# A nanobody on a TetR-family regulator: reading the interface one mutation at a time

Our target is a TetR-family regulatory protein from an unclassified member of the Lachnospiraceae.

Target sequence: MEKTNLDLRVRRTLRNIREAFYELIMEEDFHQISITELTKRADINRKTFYLHYNSLDDLVDEIEHEMAEKLMAEFEKDTSGNLDVSGCIRIFYNFLDSGSEVEQKLLCDPEYTFFYDKLTNDILSSPFFTAFYEATECPRTVRAFCVAVTAIFRAWIRDNRPVPIEQLIGYADQLITNGYNAVKKGD

Starting nanobody, numbered straight along the chain: QVQLVESGGGVVQAGGSLRLSCAASGSNIVIQYAAWYRQAPGNVRRLVAAITRSRAPINYEDSVRGRFTISRDNAENTVSLQMNSLKPEDTAIYYCNVDARRFGETKFEDSWGQGTQVTVSS

Backbone model:
Amino acid sequence: MEKTNLDLRVRRTLRNIREAFYELIMEEDFHQISITELTKRADINRKTFYLHYNSLDDLVDEIEHEMAEKLMAEFEKDTSGNLDVSGCIRIFYNFLDSGSEVEQKLLCDPEYTFFYDKLTNDILSSPFFTAFYEATECPRTVRAFCVAVTAIFRAWIRDNRPVPIEQLIGYADQLITNGYNAVKKGD
Amino acid sequence: QVQLVESGGGVVQAGGSLRLSCAASGSNIVIQYAAWYRQAPGNVRRLVAAITRSRAPINYEDSVRGRFTISRDNAENTVSLQMNSLKPEDTAIYYCNVDARRFGETKFEDSWGQGTQVTVSS
């Protein structure tokens, strides 16, 4: 009984923190968000916040890891040995485009470049993508080129989606795949 | 609503082991909080174990501590309960419970499995 009631309170606290943080992201610049403001919005005290997070950065890191894990699961599910560069671009862009308004802000707003850079680094540092560019004659250059794939998506969002996503994927595929195949080891 | 499917229940002798599994179906599911509950005949549903996204177990019922282990696999959207050294008093219907949302949504929703029977015989 007491354990069940404690469980419900922890669950409510975690939900309230996340939802309050998402609301604040939509209302103001990240550097203006304080723990005092967040805890007031979440209807909790500061001590309760610190039971679960060390800082706002810790909360942001949790959100980034969450996105990275789900995106990697999509890659690994579809890469049962046969996914090519074209498929990776399609999975990546469709996943990011499915994000909510607040998730799109974290991914594409210039103030949140730190978030998107961290997400991109975590994805491209994975064993899956490490194997991808280590199969070339110039792994560091290929990794840098893969970063350009992420910039194409962000520019498209910032320009208010000027073409359908399937057309964006097609253009990105042509630009990136031809470059990769030119430097891939063997043949 | 996130659909949950429990498995791994059954009949086992005292001292035996079972592993319960709970799989969340649906695309882009994010599980923030997960728990196993149990309901013995004539009793209310009570917490057994809980775990957060940090993958550290955050709570165990005192009677199962050291015998049961909750774990989760975020890539597979599964939550598991390893039950060792089972006792007759562990006999109950076990329910998976998650607080989850989909990527693309901002609100978390509470979801429950249908329950799986665990029976521990003397």

Everything I say about binding, and every structure I describe, comes from a computer model's scoring of predicted interfaces; nothing here has been tested in the lab.

## The far end of CDR3

We begin with Phe108Leu, late in the binder's CDR3. For this mutation, predicted binding to the target is far lower. In the parent, here the starting design, Phe108 packs against the target's Arg15 and Arg18, and its backbone hydrogen-bonds to Glu19. With leucine, the model can't settle on a placement, so there are no new contacts to read. Leucine is greasy too, but smaller and not aromatic, and that may be what costs us. The parent stays.

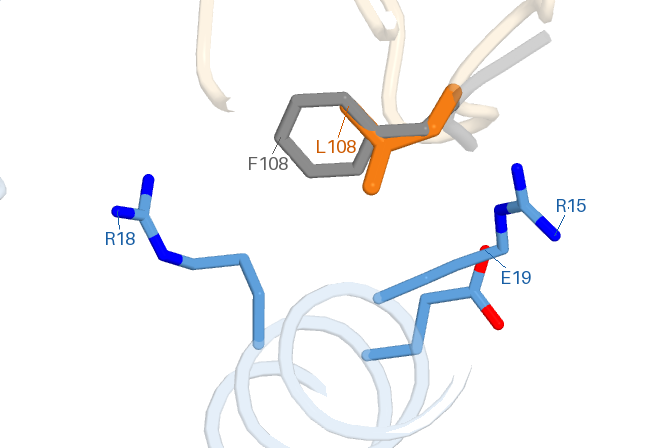
Phe108Leu in close-up, with the old side chain in gray, the new one in orange, and the target's Arg15, Arg18 and Glu19 in blue. Throughout, dashed lines are the polar contacts of just the one model drawn; the text goes by what most predictions agree on, which may be fewer bonds.

Next, Asp99Glu, earlier in the same loop. The Asp99Glu variant is predicted to bind the target much less tightly than the parent. Asp99 packs on the target's Arg11 and forms a salt bridge with Arg15. Glutamate carries the same charge on a longer side chain, yet the model again finds no dependable pose. So charge alone doesn't seem to be enough; length probably matters as well. We keep aspartate.

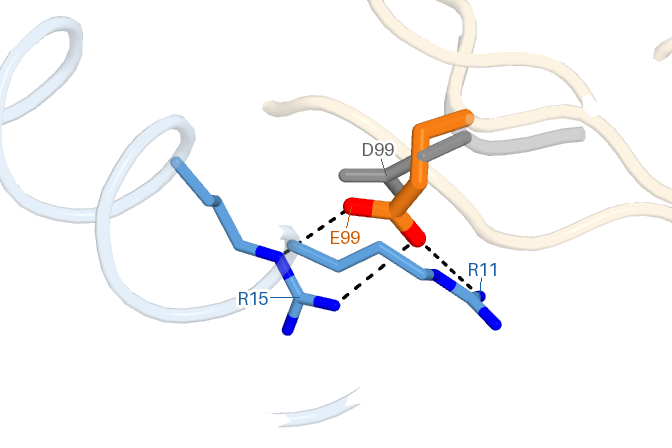
Asp99Glu beside the target's Arg11 and Arg15.

Same position, opposite test: Asp99Asn. Once this mutation is made, the modelled interaction with the target is badly undermined. Asparagine is nearly the same size as aspartate but has no charge, so it can't form the salt bridge to the target's Arg15. Once more the variant has no trustworthy placement. Taken with the glutamate result, this suggests that the site wants a negative charge and a short side chain together. Aspartate stays in the parent.

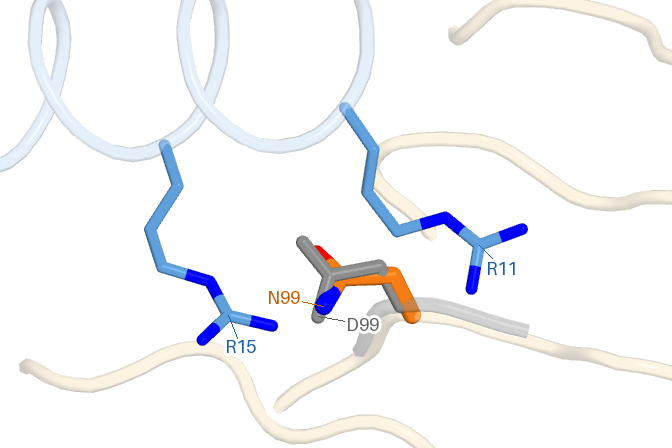
Asp99Asn, laid onto the parent's pose, with the target's Arg11 and Arg15.

Now Glu109Ala, right next to Phe108. Should this mutation be made, recognition of the target is expected to continue essentially unaltered. Glu109 only grazes the target's Arg15, and alanine does the same. Glutamate could in principle pair with an arginine, but the model shows no salt bridge here, so there is probably little to lose. The mutation is not carried forward.

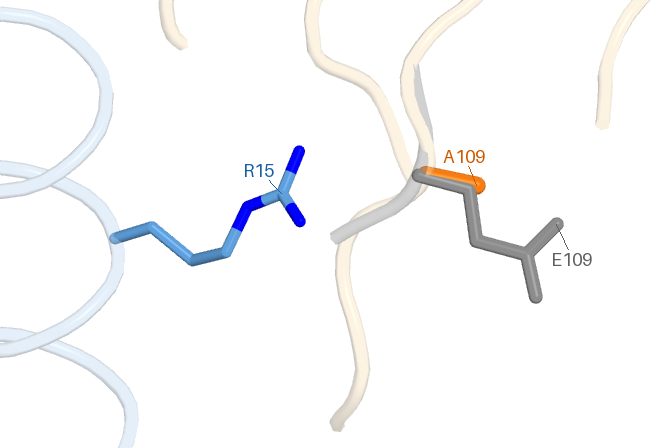
Glu109Ala near the target's Arg15.

## CDR1 and the tip of CDR3

We cross to CDR1 for Asn28His. Introduced into the parent, it produces no real net change in predicted binding. That's interesting, because the contacts do change. Asn28 lightly touches the target's Glu74, Phe95 and Ser98; His28 hydrogen-bonds to Glu74 and packs on Glu74 and Phe95. Elsewhere, the binder's Tyr33 picks up packing on the target's Val10. The contacts don't tell us why none of this pays. Asn28 remains.

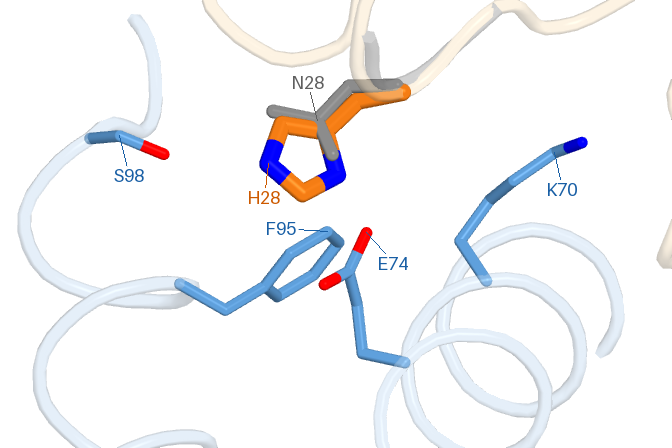
Asn28His with the target's Lys70, Glu74, Phe95 and Ser98.

Here three mutations arrive together: Val30Thr in CDR1, and Phe103Trp and Glu105Thr in CDR3. If all three are engineered into the binder, the target is predicted to find it a tighter partner. Position 103 changes most. Phe103 packs on the target's Met67, Phe95, Ser98, Gly99 and Glu103; Trp103 keeps all of that, adds Leu107, and hydrogen-bonds to Ser98 and to the backbone of Phe95. Position 30 still packs on the target's Glu66, and position 105 still just brushes Ser100 and Glu103. The larger, more polar aromatic ring is a plausible reason for the gain, but this variant can't separate the three. All of them go into the new parent.

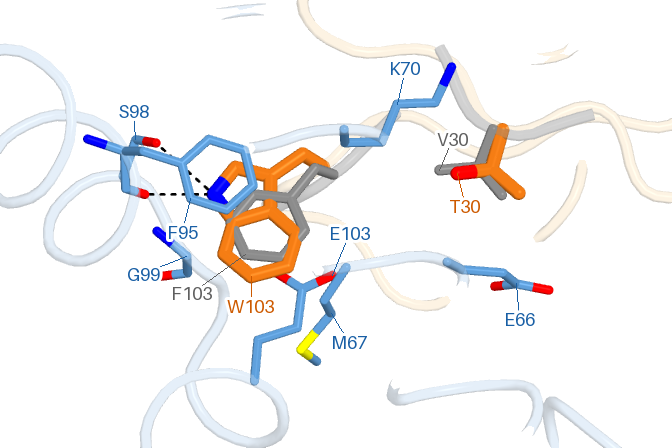
Phe103Trp and Val30Thr, with the target's Glu66, Met67, Lys70, Phe95, Ser98, Gly99 and Glu103.

Next door to that tryptophan, we try Gly104Pro. For this mutation, predicted binding to the target is lower. Gly104's backbone hydrogen-bonds to the target's Glu103. Pro104 packs on Gly99 instead, and that bond is gone. The neighboring Trp103 also loses its hydrogen bond to the backbone of the target's Phe95. Proline is much stiffer than glycine, so the loop may no longer fit as well. Some contacts appear elsewhere, including one from Thr30 to the target's Lys70, but they don't make up the difference. Glycine stays.

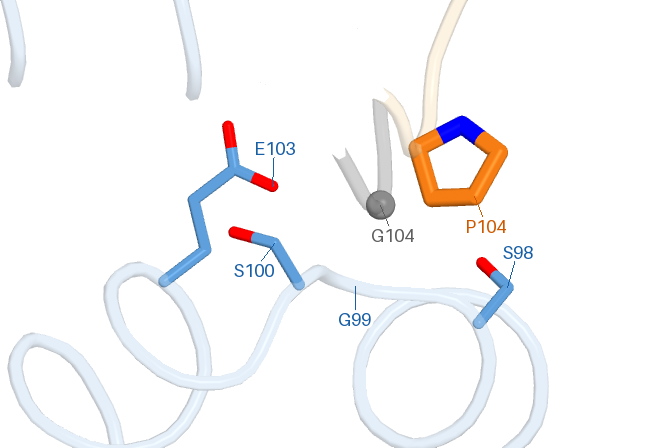
Gly104Pro beside the target's Ser98, Gly99, Ser100 and Glu103.

Another triple: Asn28Arg and Ile29Lys in CDR1, with Phe108Glu in CDR3. This variant is predicted to bind the target far less tightly than the parent. Arg28 does well locally, with a salt bridge to the target's Glu74 and a hydrogen bond to Ser98. But Lys29 loses the backbone hydrogen bond that Ile29 makes to the target's Lys70, placing positive beside positive. Glu108 gains a salt bridge to Arg15 while giving up Phe108's contacts with Arg18 and Glu19. The binder's Gln32 also lets go of the target's Leu14. The losses probably outweigh the new charge pairs, though we can't say which mutation does the most harm. None is kept.

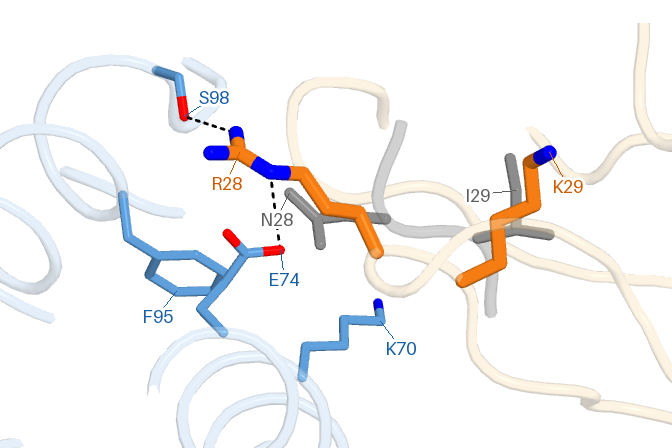
Asn28Arg and Ile29Lys with the target's Lys70, Glu74, Phe95 and Ser98.

## CDR2

Over to CDR2, and Ser54Pro. Once this mutation is made, the modelled interaction with the target is strengthened. Ser54 barely meets the target's Glu62, and Pro54 has no steady contact at all. Its neighbor Arg53 shifts: it gives up salt bridges to the target's Glu66 and Glu69, packs on Tyr53, and hydrogen-bonds to the backbone of His52. The binder's Leu47 also regains a backbone hydrogen bond to Thr4. On paper that is a mixed trade, and the contacts don't really explain the gain. Pro54 joins the parent all the same.

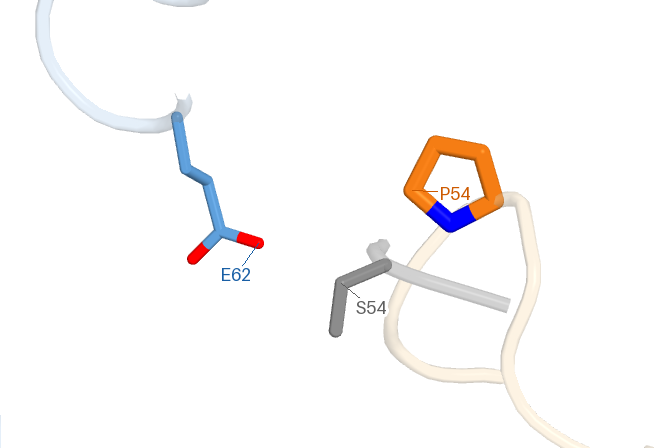
Ser54Pro near the target's Glu62.

## Back to the CDR3 tip

Thr105Pro puts a proline one step along from Gly104. Should this mutation be made, recognition of the target is predicted to deteriorate sharply. Thr105 only skims the target's Ser100 and Glu103, so there is little direct contact to lose. Yet with proline the model has no reliable pose to offer. The likelier problem is the loop itself, since proline restricts the backbone. Threonine stays.

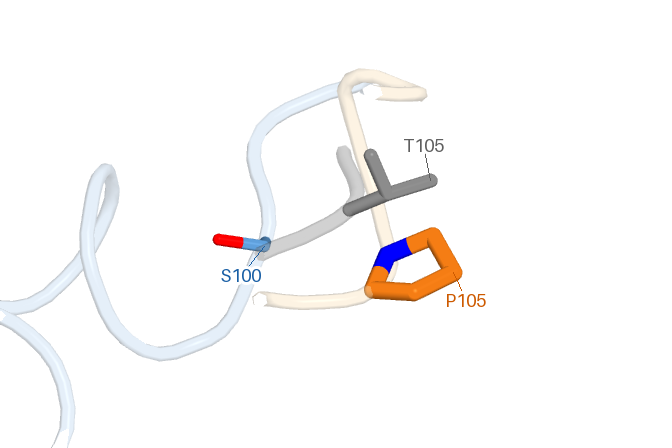
Thr105Pro beside the target's Ser100.

Then Trp103Asn, which swaps the big aromatic for a small polar side chain. Introduced into the parent, it produces a large loss in predicted binding. Trp103's broad packing on the target shrinks to light touches on Ser98, Gly99, Ser100 and Glu103, and its hydrogen bonds to Phe95 and Ser98 disappear. Nearby, Gly104 loses its backbone bond to the target's Glu103. Asparagine is polar, but probably too small to fill this site. Tryptophan stays.

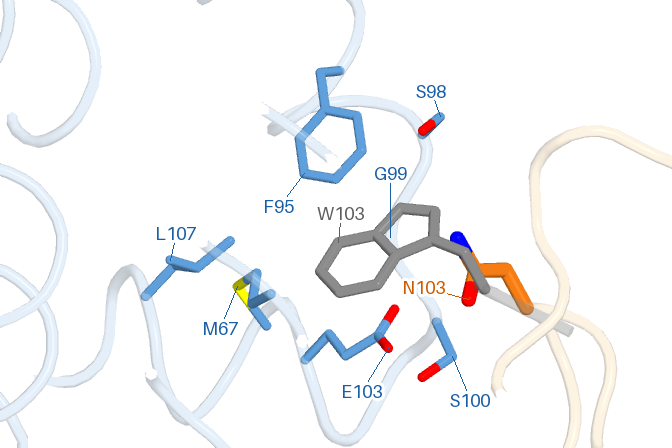
Trp103Asn with the target's Met67, Phe95, Ser98, Gly99, Ser100, Glu103 and Leu107.

## Around the target's Arg11

Asp110Trp sits at the end of CDR3. If it is engineered into the binder, the target is predicted to find it a tighter partner. Asp110 forms a salt bridge with the target's Arg11. Trp110 gives that up and packs on Leu8 and Arg11 instead. Meanwhile, the binder's Asp99 picks up a salt bridge to Arg11, so that charge is still answered. A large aromatic surface against Leu8 is a reasonable explanation for the gain. Trp110 enters the parent.

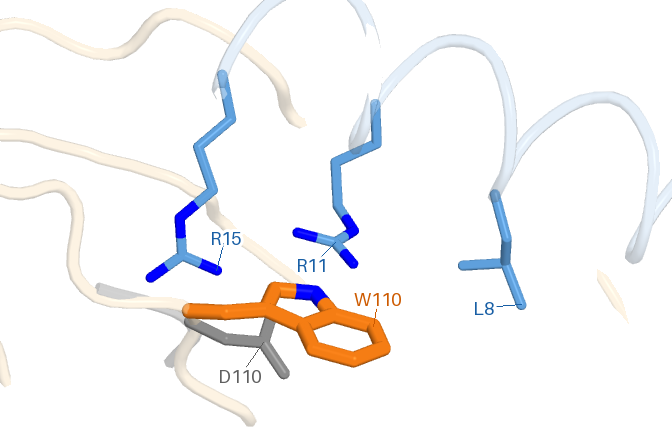
Asp110Trp with the target's Leu8, Arg11 and Arg15.

On the CDR1 side of the same arginine, we test Tyr33Asp. For this mutation, predicted binding to the target is far lower. Tyr33 hydrogen-bonds to the target's Asp7 and packs on Asp7 and Arg11. Asp33 does form a salt bridge with Arg11, but it loses Asp7. That makes sense, as two negative charges don't sit happily together. Tyrosine stays.

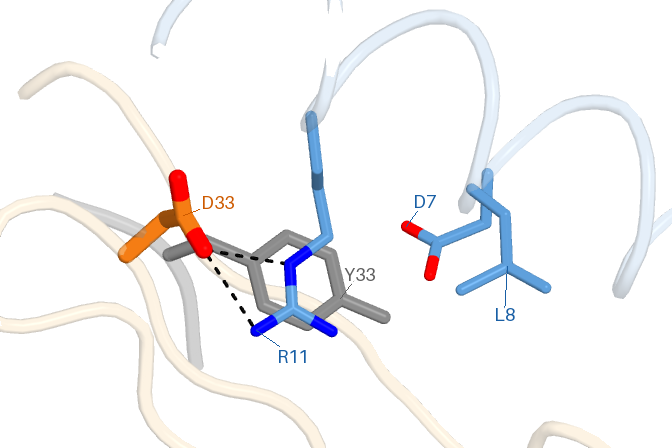
Tyr33Asp with the target's Asp7, Leu8 and Arg11.

Three CDR3 mutations come next: Asp99Ser, Thr105Ser and Phe108Leu. This variant is predicted to bind the target much less tightly than the parent. Asp99 now pairs with the target's Arg11, and Phe108 packs on Arg15, Arg18 and Glu19, while Thr105 contributes only a light touch. The model gives no dependable pose for the triple. Serine has no charge to offer Arg11, and leucine has no aromatic ring, so either could hurt; the combination doesn't tell us how much each matters. All three are dropped.

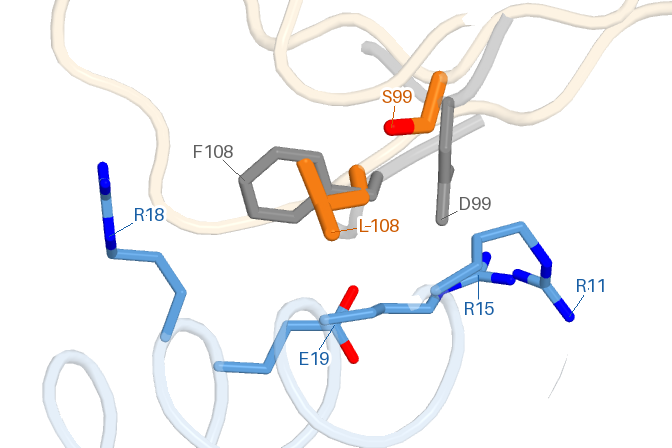
Phe108Leu and Asp99Ser, laid onto the parent's pose, with the target's Arg11, Arg15, Arg18 and Glu19.

## Position 103 again

Now Trp103Phe, a step back to the starting residue, this time within the improved parent. Once this mutation is made, the modelled interaction with the target is weakened. Phe103 still packs on Met67, Phe95, Ser98, Gly99 and Glu103, but loses Leu107 and both hydrogen bonds, to Ser98 and to the backbone of Phe95. Phenylalanine is smaller and can't hydrogen-bond through its side chain, which probably accounts for the drop. Trp103 stays.

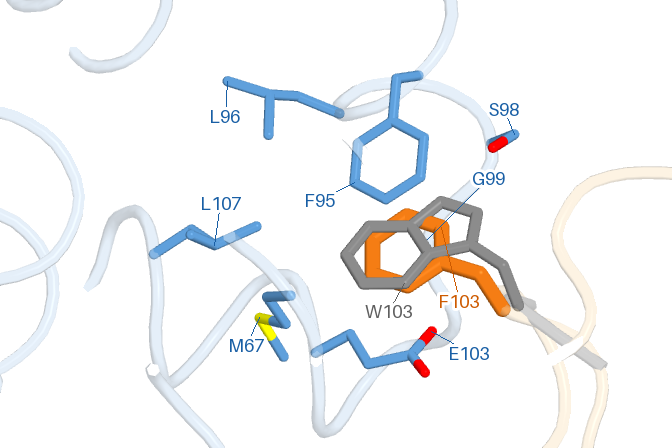
Trp103Phe with the target's Met67, Phe95, Leu96, Ser98, Gly99, Glu103 and Leu107.

So the best design is the parent we now hold, with Val30Thr, Ser54Pro, Phe103Trp, Glu105Thr and Asp110Trp. It is predicted to bind far more tightly than the starting nanobody.

Best design: QVQLVESGGGVVQAGGSLRLSCAASGSNITIQYAAWYRQAPGNVRRLVAAITRPRAPINYEDSVRGRFTISRDNAENTVSLQMNSLKPEDTAIYYCNVDARRWGTTKFEWSWGQGTQVTVSS

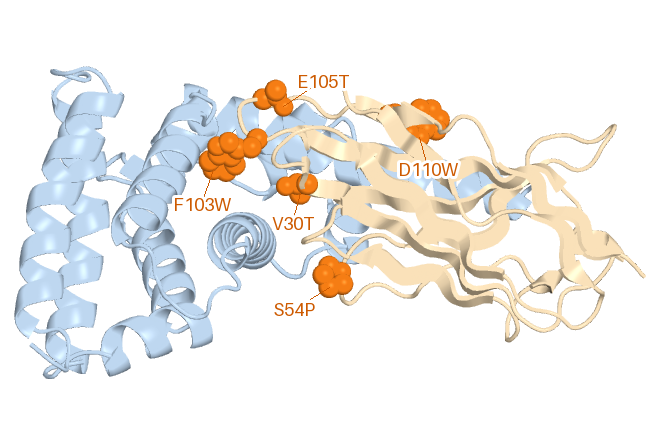
The whole complex, target in pale blue and binder in pale orange, with the side chains that differ from the start shown as orange spheres.

## What this target wants from a binder

The predictions favor a large aromatic at 103, set among the target's Met67, Phe95, Ser98 and Leu107. Tryptophan does best, phenylalanine less well, and asparagine very poorly.

Against the target's arginines, they favor a short, negatively charged side chain at 99; both a longer acid and an uncharged look-alike fare far worse. At 108 they favor phenylalanine over leucine. Glutamate failed there too, but only in company. At 110, tryptophan packing on Leu8 and Arg11 is preferred to a salt bridge from aspartate.

In CDR1, keep tyrosine at 33, where it can serve both Asp7 and Arg11, and avoid placing an acid beside Asp7. Position 28 looks more forgiving, as does 109, though only one mutation was tried alone at each.

Be wary of proline at 104 and 105, but not everywhere: at 54 it is predicted to help, for reasons the contacts don't show. And the threonines at 30 and 105 arrived alongside Trp103, so their own value remains open.

The broader lesson is that a new hydrogen bond or salt bridge is no guarantee of a better prediction. It has to be weighed against the contacts given up for it.